# Designing an antibody Fv against a Bacteroidota toxin

Target toxin: MAKIVFTNKAKQDLQQIWNYTYDTWSEKQADKYFEDIIARCNNLEYNFERGKDYSKLIPNLKGVKCNRHIIFYRILAQQVIEIARILHEEMDIENHLIN

Starting Fv (heavy chain HC and light chain LC, each numbered sequentially): VH: EVQLVQSGAEVKKPGASVKVSCEASGYSSEFYKMNWVRQATGQGPEWMGWMLEFAGRTGYAQKFQGRVTLTGDTSISTAYMELSSLRSEDTAVYYCARPDYVLNPGVSSALDLWGRGTLVTVSS VL: DIVMTQSPSILSASVGDRVTITCRASQTIDDDLAWYQQKPAEAPKLLIYKASNLQSGVPSRFSGSGSGTEFTLTISSLQPDDFGIYYCQQTDRAPYNFGQGTKVEIK

Modelled complex:
């Protein structure tokens, strides 16, 4: 059973998503969107092999879609899944992943 | 096992302030709204507010706006509730409580993890 | 604010009885309602969330129903451990008010 960890950048991405949704829509919508993302991250515990291959950008990088965002993760040693970034699908993905 | 460990009972005089702490055992408590609920003897629970340290946000019940301050310190997994300008009517047990929507999607806003409570007594 | 009103305030019952507690919201809250049980000198314990979902570890004799403004908590066969005070809470929007409580006591 794989362990899920978040990078500091992934945590910042989550903060921005929650706050944007809260400011734009509501507390209830922000909570719902956040819960969906966290549930999708936890689902990787069982199906981390099924993500889209992004290894051309960063070695061992995979991605899965959640709503309008892509959850980027790496499979590390000892069954650890690191959530690297959570980026909107319309962003310049390459630029945000490298920086 | 996740637990919420609250600070001990307090006795205060009218006009003073009280600050109650709530330490979450376990890690990553920043992802959960910490709610504060008080209950006077023989009364129903009264929701005071929530703090989501991860987002830098708080929400307060109007009744407590201006007297309650909710804060947190992620480095020690501890939330704080400060209530100022105390009155005898503020005598109650103060609980911290939170949803665990990572383990129970759809439980958002419902409070499935509670501290044991902190008795705050305000008397002359 | 949404006001939550419970009935009855006190319910006397015997072990084995079917017990029904009602909760009314002053405005629609869809299915965003939680039920709690509280024993003397203890914190509330979550029983039901989203009106009808049984919280993990809660006995199946507890069930919840309702939507909009009218909700019920049912205990199909009351057990000795079930005596205490029951609260509903609306979880739709802040302030997340509780009902005033229903005490279930030995007849």
């Amino acid at each position: 059973m794989a362990k899920i960890v978040f990078t500091n950048k992934a945590k910042q991405d989550l903060q921005q998503i929650w706050n944007y949704t809260y400011d734009t829509w509501s507390e209830k919508q922000a909570d719902k969107y956040f819960e969906d993302i966290i549930a999708r991250c936890n689902n990787l515990e069982y199906n981390f092999e099924r993500g889209k291959d992004y290894s051309k950008l960063i070695p061992n990088l995979k991605g899965v879609k959640c709503n309008r965002h892509i959850i980027f993760y790496r499979i590390l040693a000892q069954q650890v899944i690191e959530i690297a970034r959570i980026l909107h699908e319309e962003m310049d993905i390459e630029n945000h992943l490298i920086n | 096992e996740v637990q919420l460990v609250q600070s001990g009972a307090e006795v205060k005089k009218p006009g003073a302030s009280v600050k109650v702490s709530c330490e979450a055992s376990g890690y990553s408590s920043e992802f959960y709204k910490m709610n504060w609920v008080r209950q006077a003897t023989g009364q129903g629970p009264e929701w005071m507010g929530w703090m989501l340290e991860f987002a830098g946000r708080t929400g307060y019940a109007q009744k407590f706006q201006g007297r309650v301050t909710l804060t947190g310190d992620t480095s020690i997994s501890t939330a704080y509730m400060e209530l100022s300008s105390l009155r005898s009517e503020d005598t109650a047990v103060y609980y911290c409580a939170r949803p665990d929507y990572v383990l129970n999607p759809g439980v958002s806003s419902a409070l499935d993890l509670w501290g044991r409570g902190t008795l705050v007594t305000v008397s002359s | 604010d949404i006001v939550m009103t419970q009935s009855p305030s006190i319910l006397s019952a015997s072990v084995g009885d079917r017990v029904t507690i009602t909760c009314r919201a002053s405005q629609t809250i869809d299915d965003d309602l939680a039920w709690y049980q509280q024993k003397p000198a203890e914190a509330p314990k979550l029983l039901i969330y989203k009106a009808s979902n049984l919280q993990s570890g809660v006995p199946s004799r507890f069930s919840g129903s309702g939507s909009g403004t009218e909700f019920t908590l049912t205990i199909s066969s009351l057990q000795p451990d079930d005596f205490g005070i029951y609260y509903c809470q609306q979880t739709d929007r802040a302030p997340y008010n509780f009902g005033q409580g229903t005490k279930v006591e030995i007849k």

All structures and binding effects here are model predictions, and experiments might show otherwise.

## Mutant 1

Q: HC F31 packs against target F6, L14 and F34, and HC F54 against L14, Q15 and F34; HC G106 grazes E35. True or false: HC F31->W + F54->S + G106->S would cost some binding.

A: True, much predicted binding is lost. HC W31 misses target F6, and HC S54 keeps only a backbone hydrogen bond to Q15, probably leaving this hydrophobic patch poorly covered.

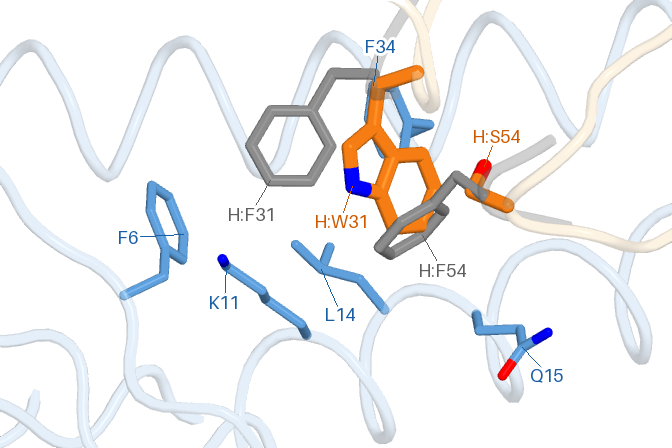
HC F31->W + F54->S near target F6, L14 and F34, with old side chains gray, new ones orange and target residues blue. In every panel, a dashed line is a polar contact in that particular model; the text goes by what most predictions agree on, which may be fewer bonds.

## Mutant 2

Q: HC R57, in CDR-H2, packs on target W18, N19 and Y22, hydrogen-bonds N19 and salt-bridges D23; HC V102 has no steady contact. What happens to binding with HC R57->W + V102->D?

A: It likely falls sharply. No reliable pose emerges, perhaps because tryptophan cannot reproduce arginine's polar contacts.

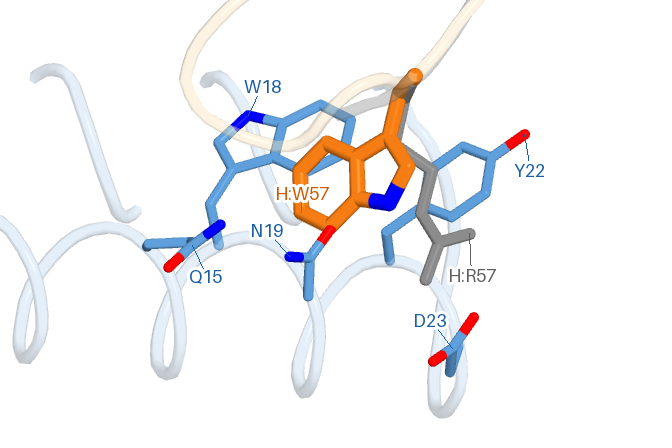
HC R57->W, laid onto the earlier pose, near target W18, N19 and D23.

## Mutant 3

Q: HC F54 covers target L14 and F34, while HC R57 pairs with D23. Does HC F54->W + R57->L cost us anything?

A: Yes, predicted binding drops steeply, and the placement is uncertain. Leucine cannot form the salt bridge, and tryptophan may crowd the patch.

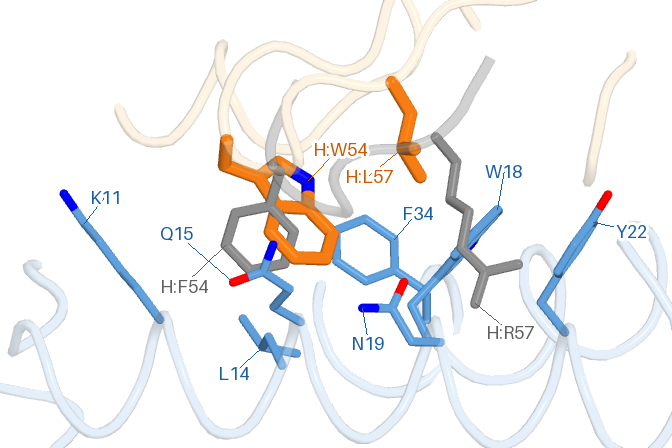
HC F54->W + R57->L near target L14, W18 and F34.

## Mutant 4

Q: HC R57 salt-bridges target D23, LC D92 salt-bridges K28, and LC Y96 hydrogen-bonds E27. Could you tell me whether HC R57->V + LC D92->F + LC Y96->W improves affinity?

A: No, predicted affinity drops greatly, with no dependable pose. Disturbing three polar contacts together is a plausible cause.

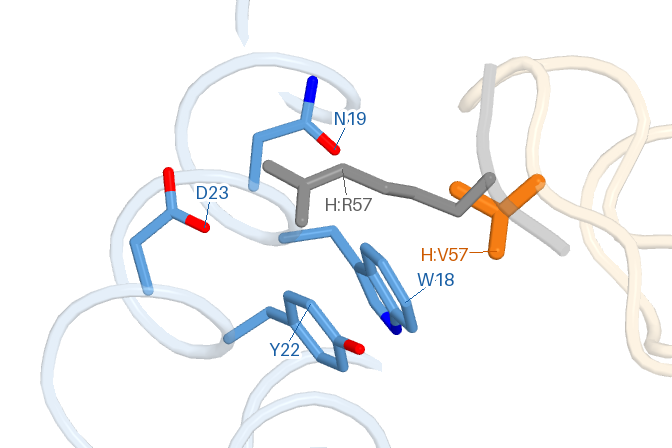
HC R57->V near target W18, N19, Y22 and D23.

## Mutant 5

Q: HC F31, in CDR-H1, rests on target F6, L14 and F34; LC D92, in CDR-L3, pairs with K28. Does HC F31->L + LC D92->T weaken or strengthen the grip?

A: It weakens the modelled grip. HC L31 only brushes target F34, and LC T92 only brushes K28. Shorter reach and lost charge may both matter.

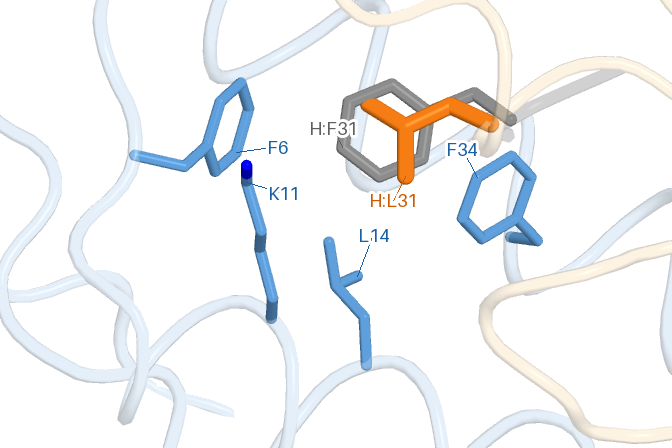
HC F31->L near target F6, L14 and F34.

## Mutant 6

Q: HC F54 packs on target L14, Q15 and F34; HC R57 spans W18, N19, Y22 and D23. Should HC F54->Y + R57->Y be considered a gain-of-binding mutant?

A: No, it loses predicted binding. HC Y57 keeps the packing but trades the salt bridge for a hydrogen bond. HC Y54 packs only on target Q15, so its hydroxyl may suit the hydrophobic patch poorly.

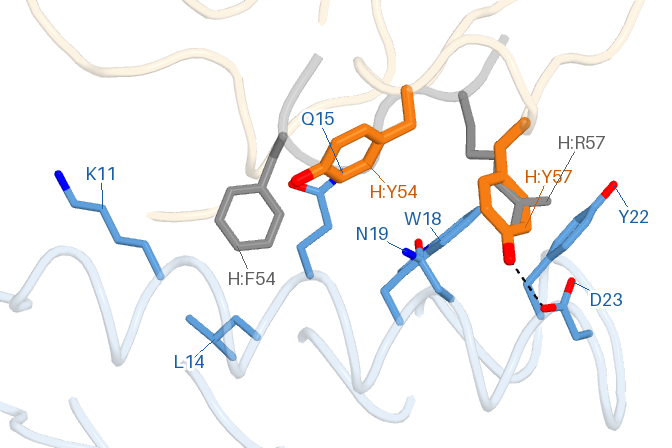
HC F54->Y + R57->Y near target L14, Q15, W18 and D23.

## Mutant 7

Q: HC F31 contacts target F6, L14 and F34, HC L52 contacts W18, and LC Y96 hydrogen-bonds E27. True or false: HC F31->L + HC L52->T + LC Y96->H would cost some binding.

A: True, predicted binding is lost. Neither new HC residue makes steady contact, and LC H96 scarcely reaches target E27. HC Y32 now engages W18 and D31, apparently without compensating.

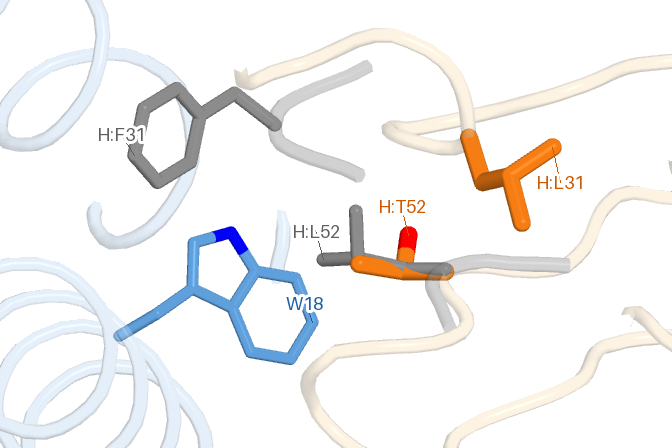
HC F31->L + L52->T near target W18, with the old binder laid onto the new pose.

## Mutant 8

Q: In CDR-H3, HC S108 hydrogen-bonds target E35, and HC A110 makes no steady contact. What happens to binding with HC S108->H + A110->Y?

A: It likely goes up, and this becomes the working design. The contacts do not explain why: HC H108 merely grazes target E35, HC Y110 has no steady partner, and HC Y101 loses its packing.

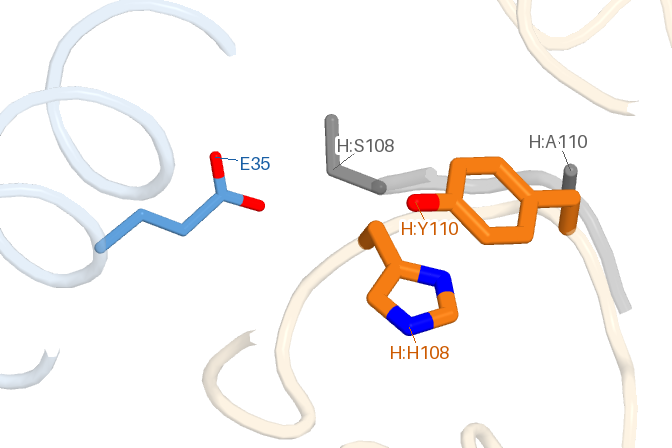
HC S108->H + A110->Y near target E35.

## Mutant 9

Q: HC E30 salt-bridges target K11, and HC L52 packs on W18. Does HC E30->Y + L52->N cost us anything?

A: Yes, a great deal of predicted binding. HC Y30 packs on target K11 without pairing its charge, and polar HC N52 hardly meets W18. Either could be responsible.

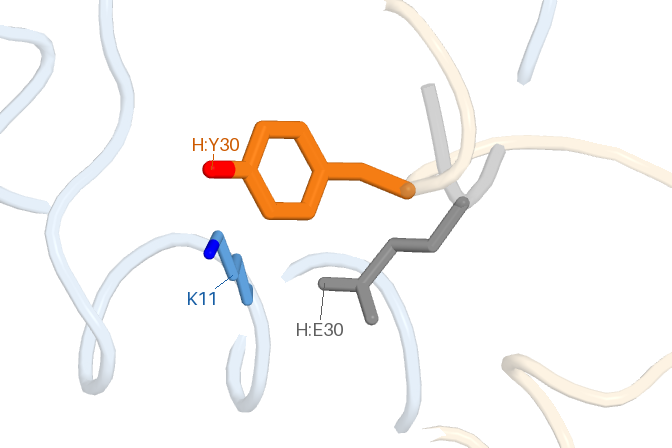
HC E30->Y near target K11.

## Mutant 10

Q: HC L52 touches target W18; HC F54 touches L14, Q15, W18 and F34. Could you tell me whether HC L52->Y + F54->L improves affinity?

A: Yes, predicted affinity improves, and both mutations join the working design. HC Y52 packs on target W18, while HC L54 keeps L14, Q15 and F34. An aromatic ring may suit W18 better, with leucine making room.

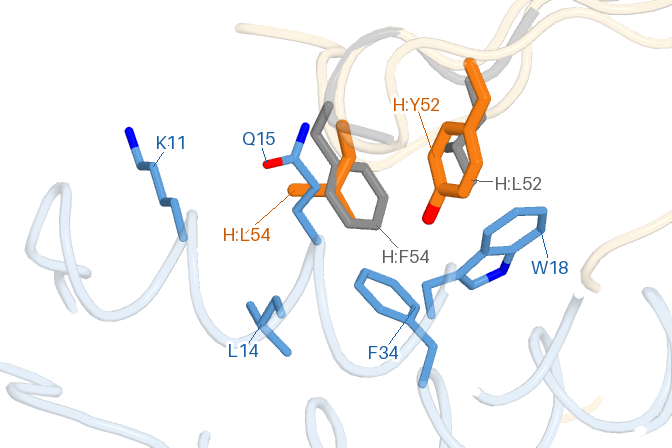
HC L52->Y + F54->L near target L14, W18 and F34.

## Mutant 11

Q: HC R57 bonds with target N19 and D23, and LC Y96 with E27. Does HC R57->H + LC Y96->F weaken or strengthen the grip?

A: It greatly weakens the modelled grip. HC H57 still hydrogen-bonds target N19 but misses D23, and LC F96 lacks the hydroxyl for E27. Both acids thus lose a partner, a likely cause.

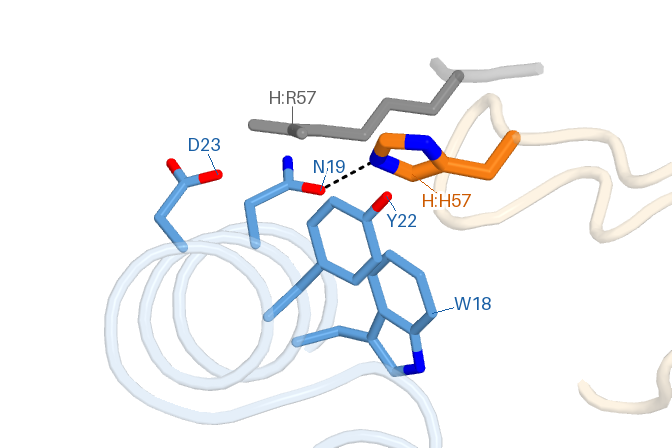
HC R57->H near target W18, N19, Y22 and D23.

## Mutant 12

Q: HC L54 packs on target L14, Q15 and F34; HC G56 grazes Q15. Should HC L54->Y + G56->D be considered a gain-of-binding mutant?

A: No, predicted binding declines. HC Y54 hydrogen-bonds the backbone of target K11 but leaves F34, and HC D56 finds no steady partner. HC F31 also loses F6 and L14, suggesting poorer hydrophobic coverage.

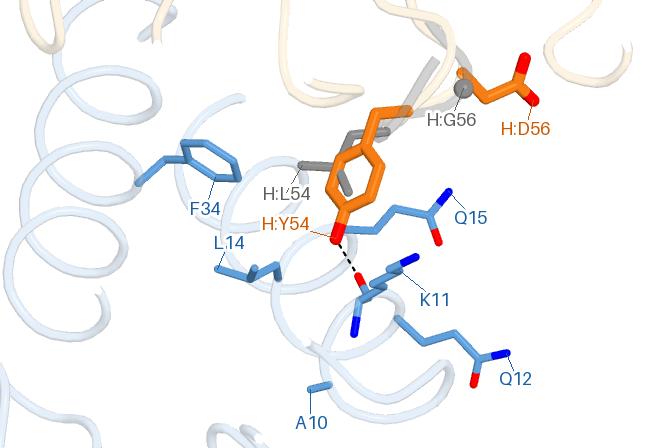
HC L54->Y + G56->D near target K11, L14 and Q15.

## Mutant 13

Q: HC A55 sits against target W18, its backbone bonded to N19; HC L103 has no steady contact. True or false: HC A55->K + L103->N would cost some binding.

A: True, and the predicted loss is large. The pose shifts, HC K55 packs on target Q15 instead, and HC L54 loses L14. Lysine may be too long for this spot.

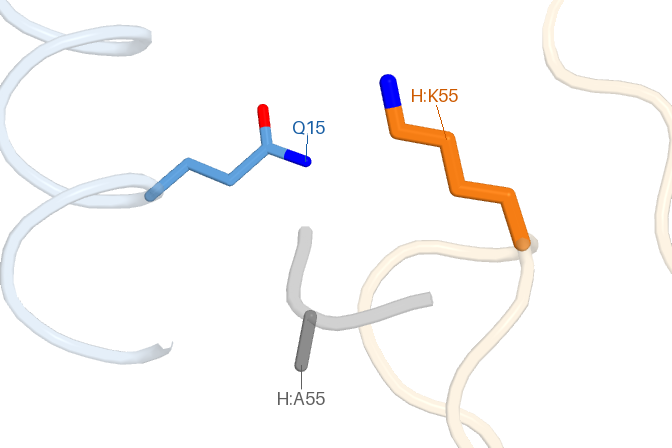
HC A55->K near target Q15, with the old binder laid onto the new pose.

## Mutant 14

Q: HC K33 salt-bridges target E27 and D31, and LC D92 salt-bridges K28. What happens to binding with HC K33->H + LC D92->K?

A: It likely plummets, and no trustworthy pose is found. Histidine is shorter and mostly neutral, while LC K92 would probably repel target K28.

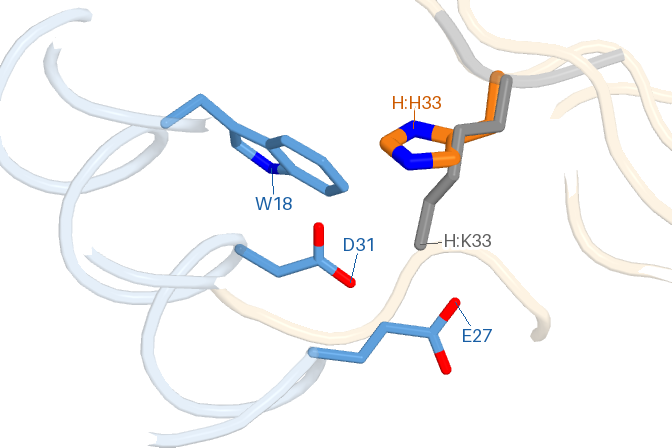
HC K33->H near target W18, E27 and D31.

## Mutant 15

Q: HC S29 has no steady contact; HC L54 touches target L14, Q15 and F34. Does HC S29->K + L54->F cost us anything?

A: No, predicted binding holds about level, and the working design is unchanged. HC K29 finds no steady partner. HC F54 adds target K11 while HC F31 loses F6 and L14, effects that may cancel.

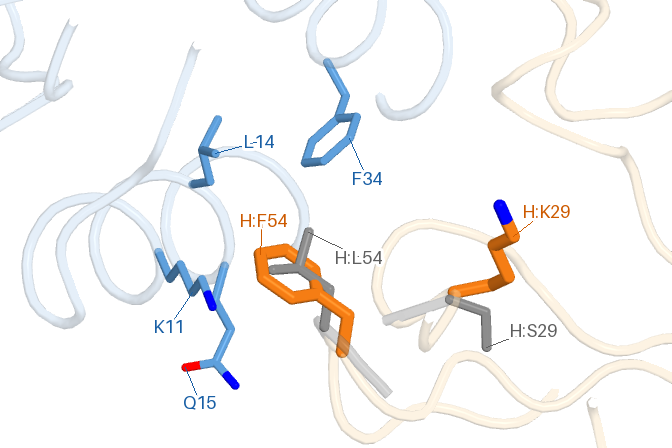
HC S29->K + L54->F near target K11, L14 and F34.

## Mutant 16

Q: HC Y52 packs on target W18, HC G106 bonds to E35 through its backbone, and HC S109 grazes D31. Could you tell me whether HC Y52->F + G106->L + S109->G improves affinity?

A: Yes, predicted affinity improves, and all three enter the working design. HC F52 spans target W18 and F34, HC L106 packs on E35, and HC G109 makes no steady contact. Added nonpolar packing may help, though no mutation is isolated.

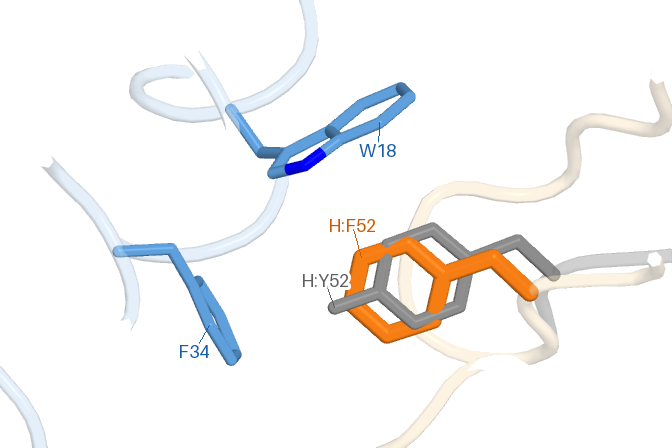
HC Y52->F near target W18 and F34.

## Mutant 17

Q: HC R57 engages target W18, N19, Y22 and D23; HC H108 now packs on E27, K28 and D31, hydrogen-bonding D31. Does HC R57->P + H108->Y weaken or strengthen the grip?

A: It severely weakens the predicted grip, leaving the pose unresolved. Proline removes the charge and may distort CDR-H2; tyrosine's share is unknown.

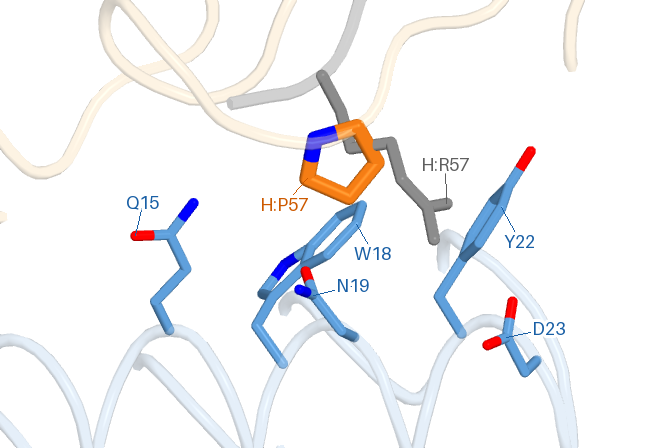
HC R57->P near target W18, N19, Y22 and D23.

## Mutant 18

Q: HC F52 touches target W18 and F34; HC L54 touches K11, L14 and F34. Should HC F52->L + L54->F be considered a gain-of-binding mutant?

A: No, it loses predicted binding. HC L52 reaches only target W18, and HC F54 packs well but lacks the backbone bond to Q15. Since phenylalanine at HC 54 appeared tolerable in mutant 15, losing the ring at HC 52 is the likelier cause.

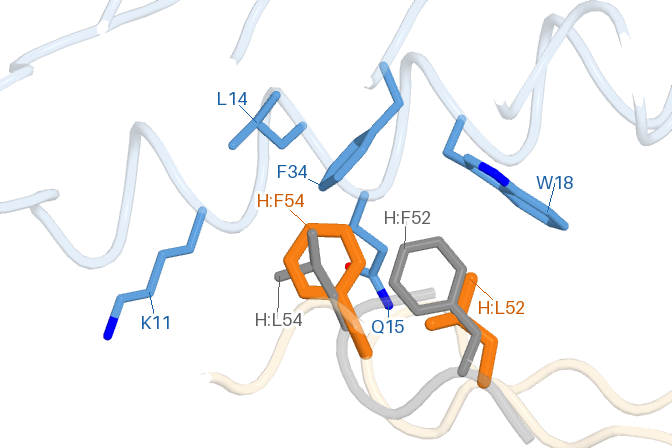
HC F52->L + L54->F near target L14, W18 and F34.

## What the target wants

Mutant 16 is the best design, with a confidently modelled interface and far better predicted binding than the start. It carries HC L52->F + F54->L + G106->L + S108->H + S109->G + A110->Y.

Final sequence: VH: EVQLVQSGAEVKKPGASVKVSCEASGYSSEFYKMNWVRQATGQGPEWMGWMFELAGRTGYAQKFQGRVTLTGDTSISTAYMELSSLRSEDTAVYYCARPDYVLNPLVHGYLDLWGRGTLVTVSS VL: DIVMTQSPSILSASVGDRVTITCRASQTIDDDLAWYQQKPAEAPKLLIYKASNLQSGVPSRFSGSGSGTEFTLTISSLQPDDFGIYYCQQTDRAPYNFGQGTKVEIK

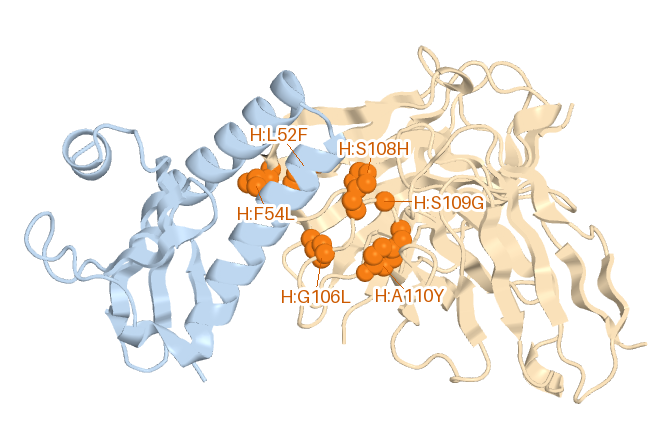
The final complex, with the target pale blue, the binder pale orange and changed side chains as orange spheres.

The predictions favor nonpolar cover for target F6, L14, W18 and F34: phenylalanine at HC 31 and 52, tryptophan at HC 50, leucine or perhaps phenylalanine at HC 54, and small alanine at HC 55. In CDR-H3, they favor a set that includes HC L106 against target E35 and HC H108 against D31.

Around that core, they favor matched charges: HC E30 for target K11, HC K33 for E27 and D31, HC R57 for D23, and LC D32 and D92 for K28, with the hydroxyl of LC Y96 bonding to E27.

Because mutations came in groups, individual effects remain inferences. Still, the predictions argue against small polar residues at HC 52 or 54, tyrosine or tryptophan at HC 54, a long side chain at HC 55, and broken salt bridges. Every mutant that replaces HC R57 fares worse.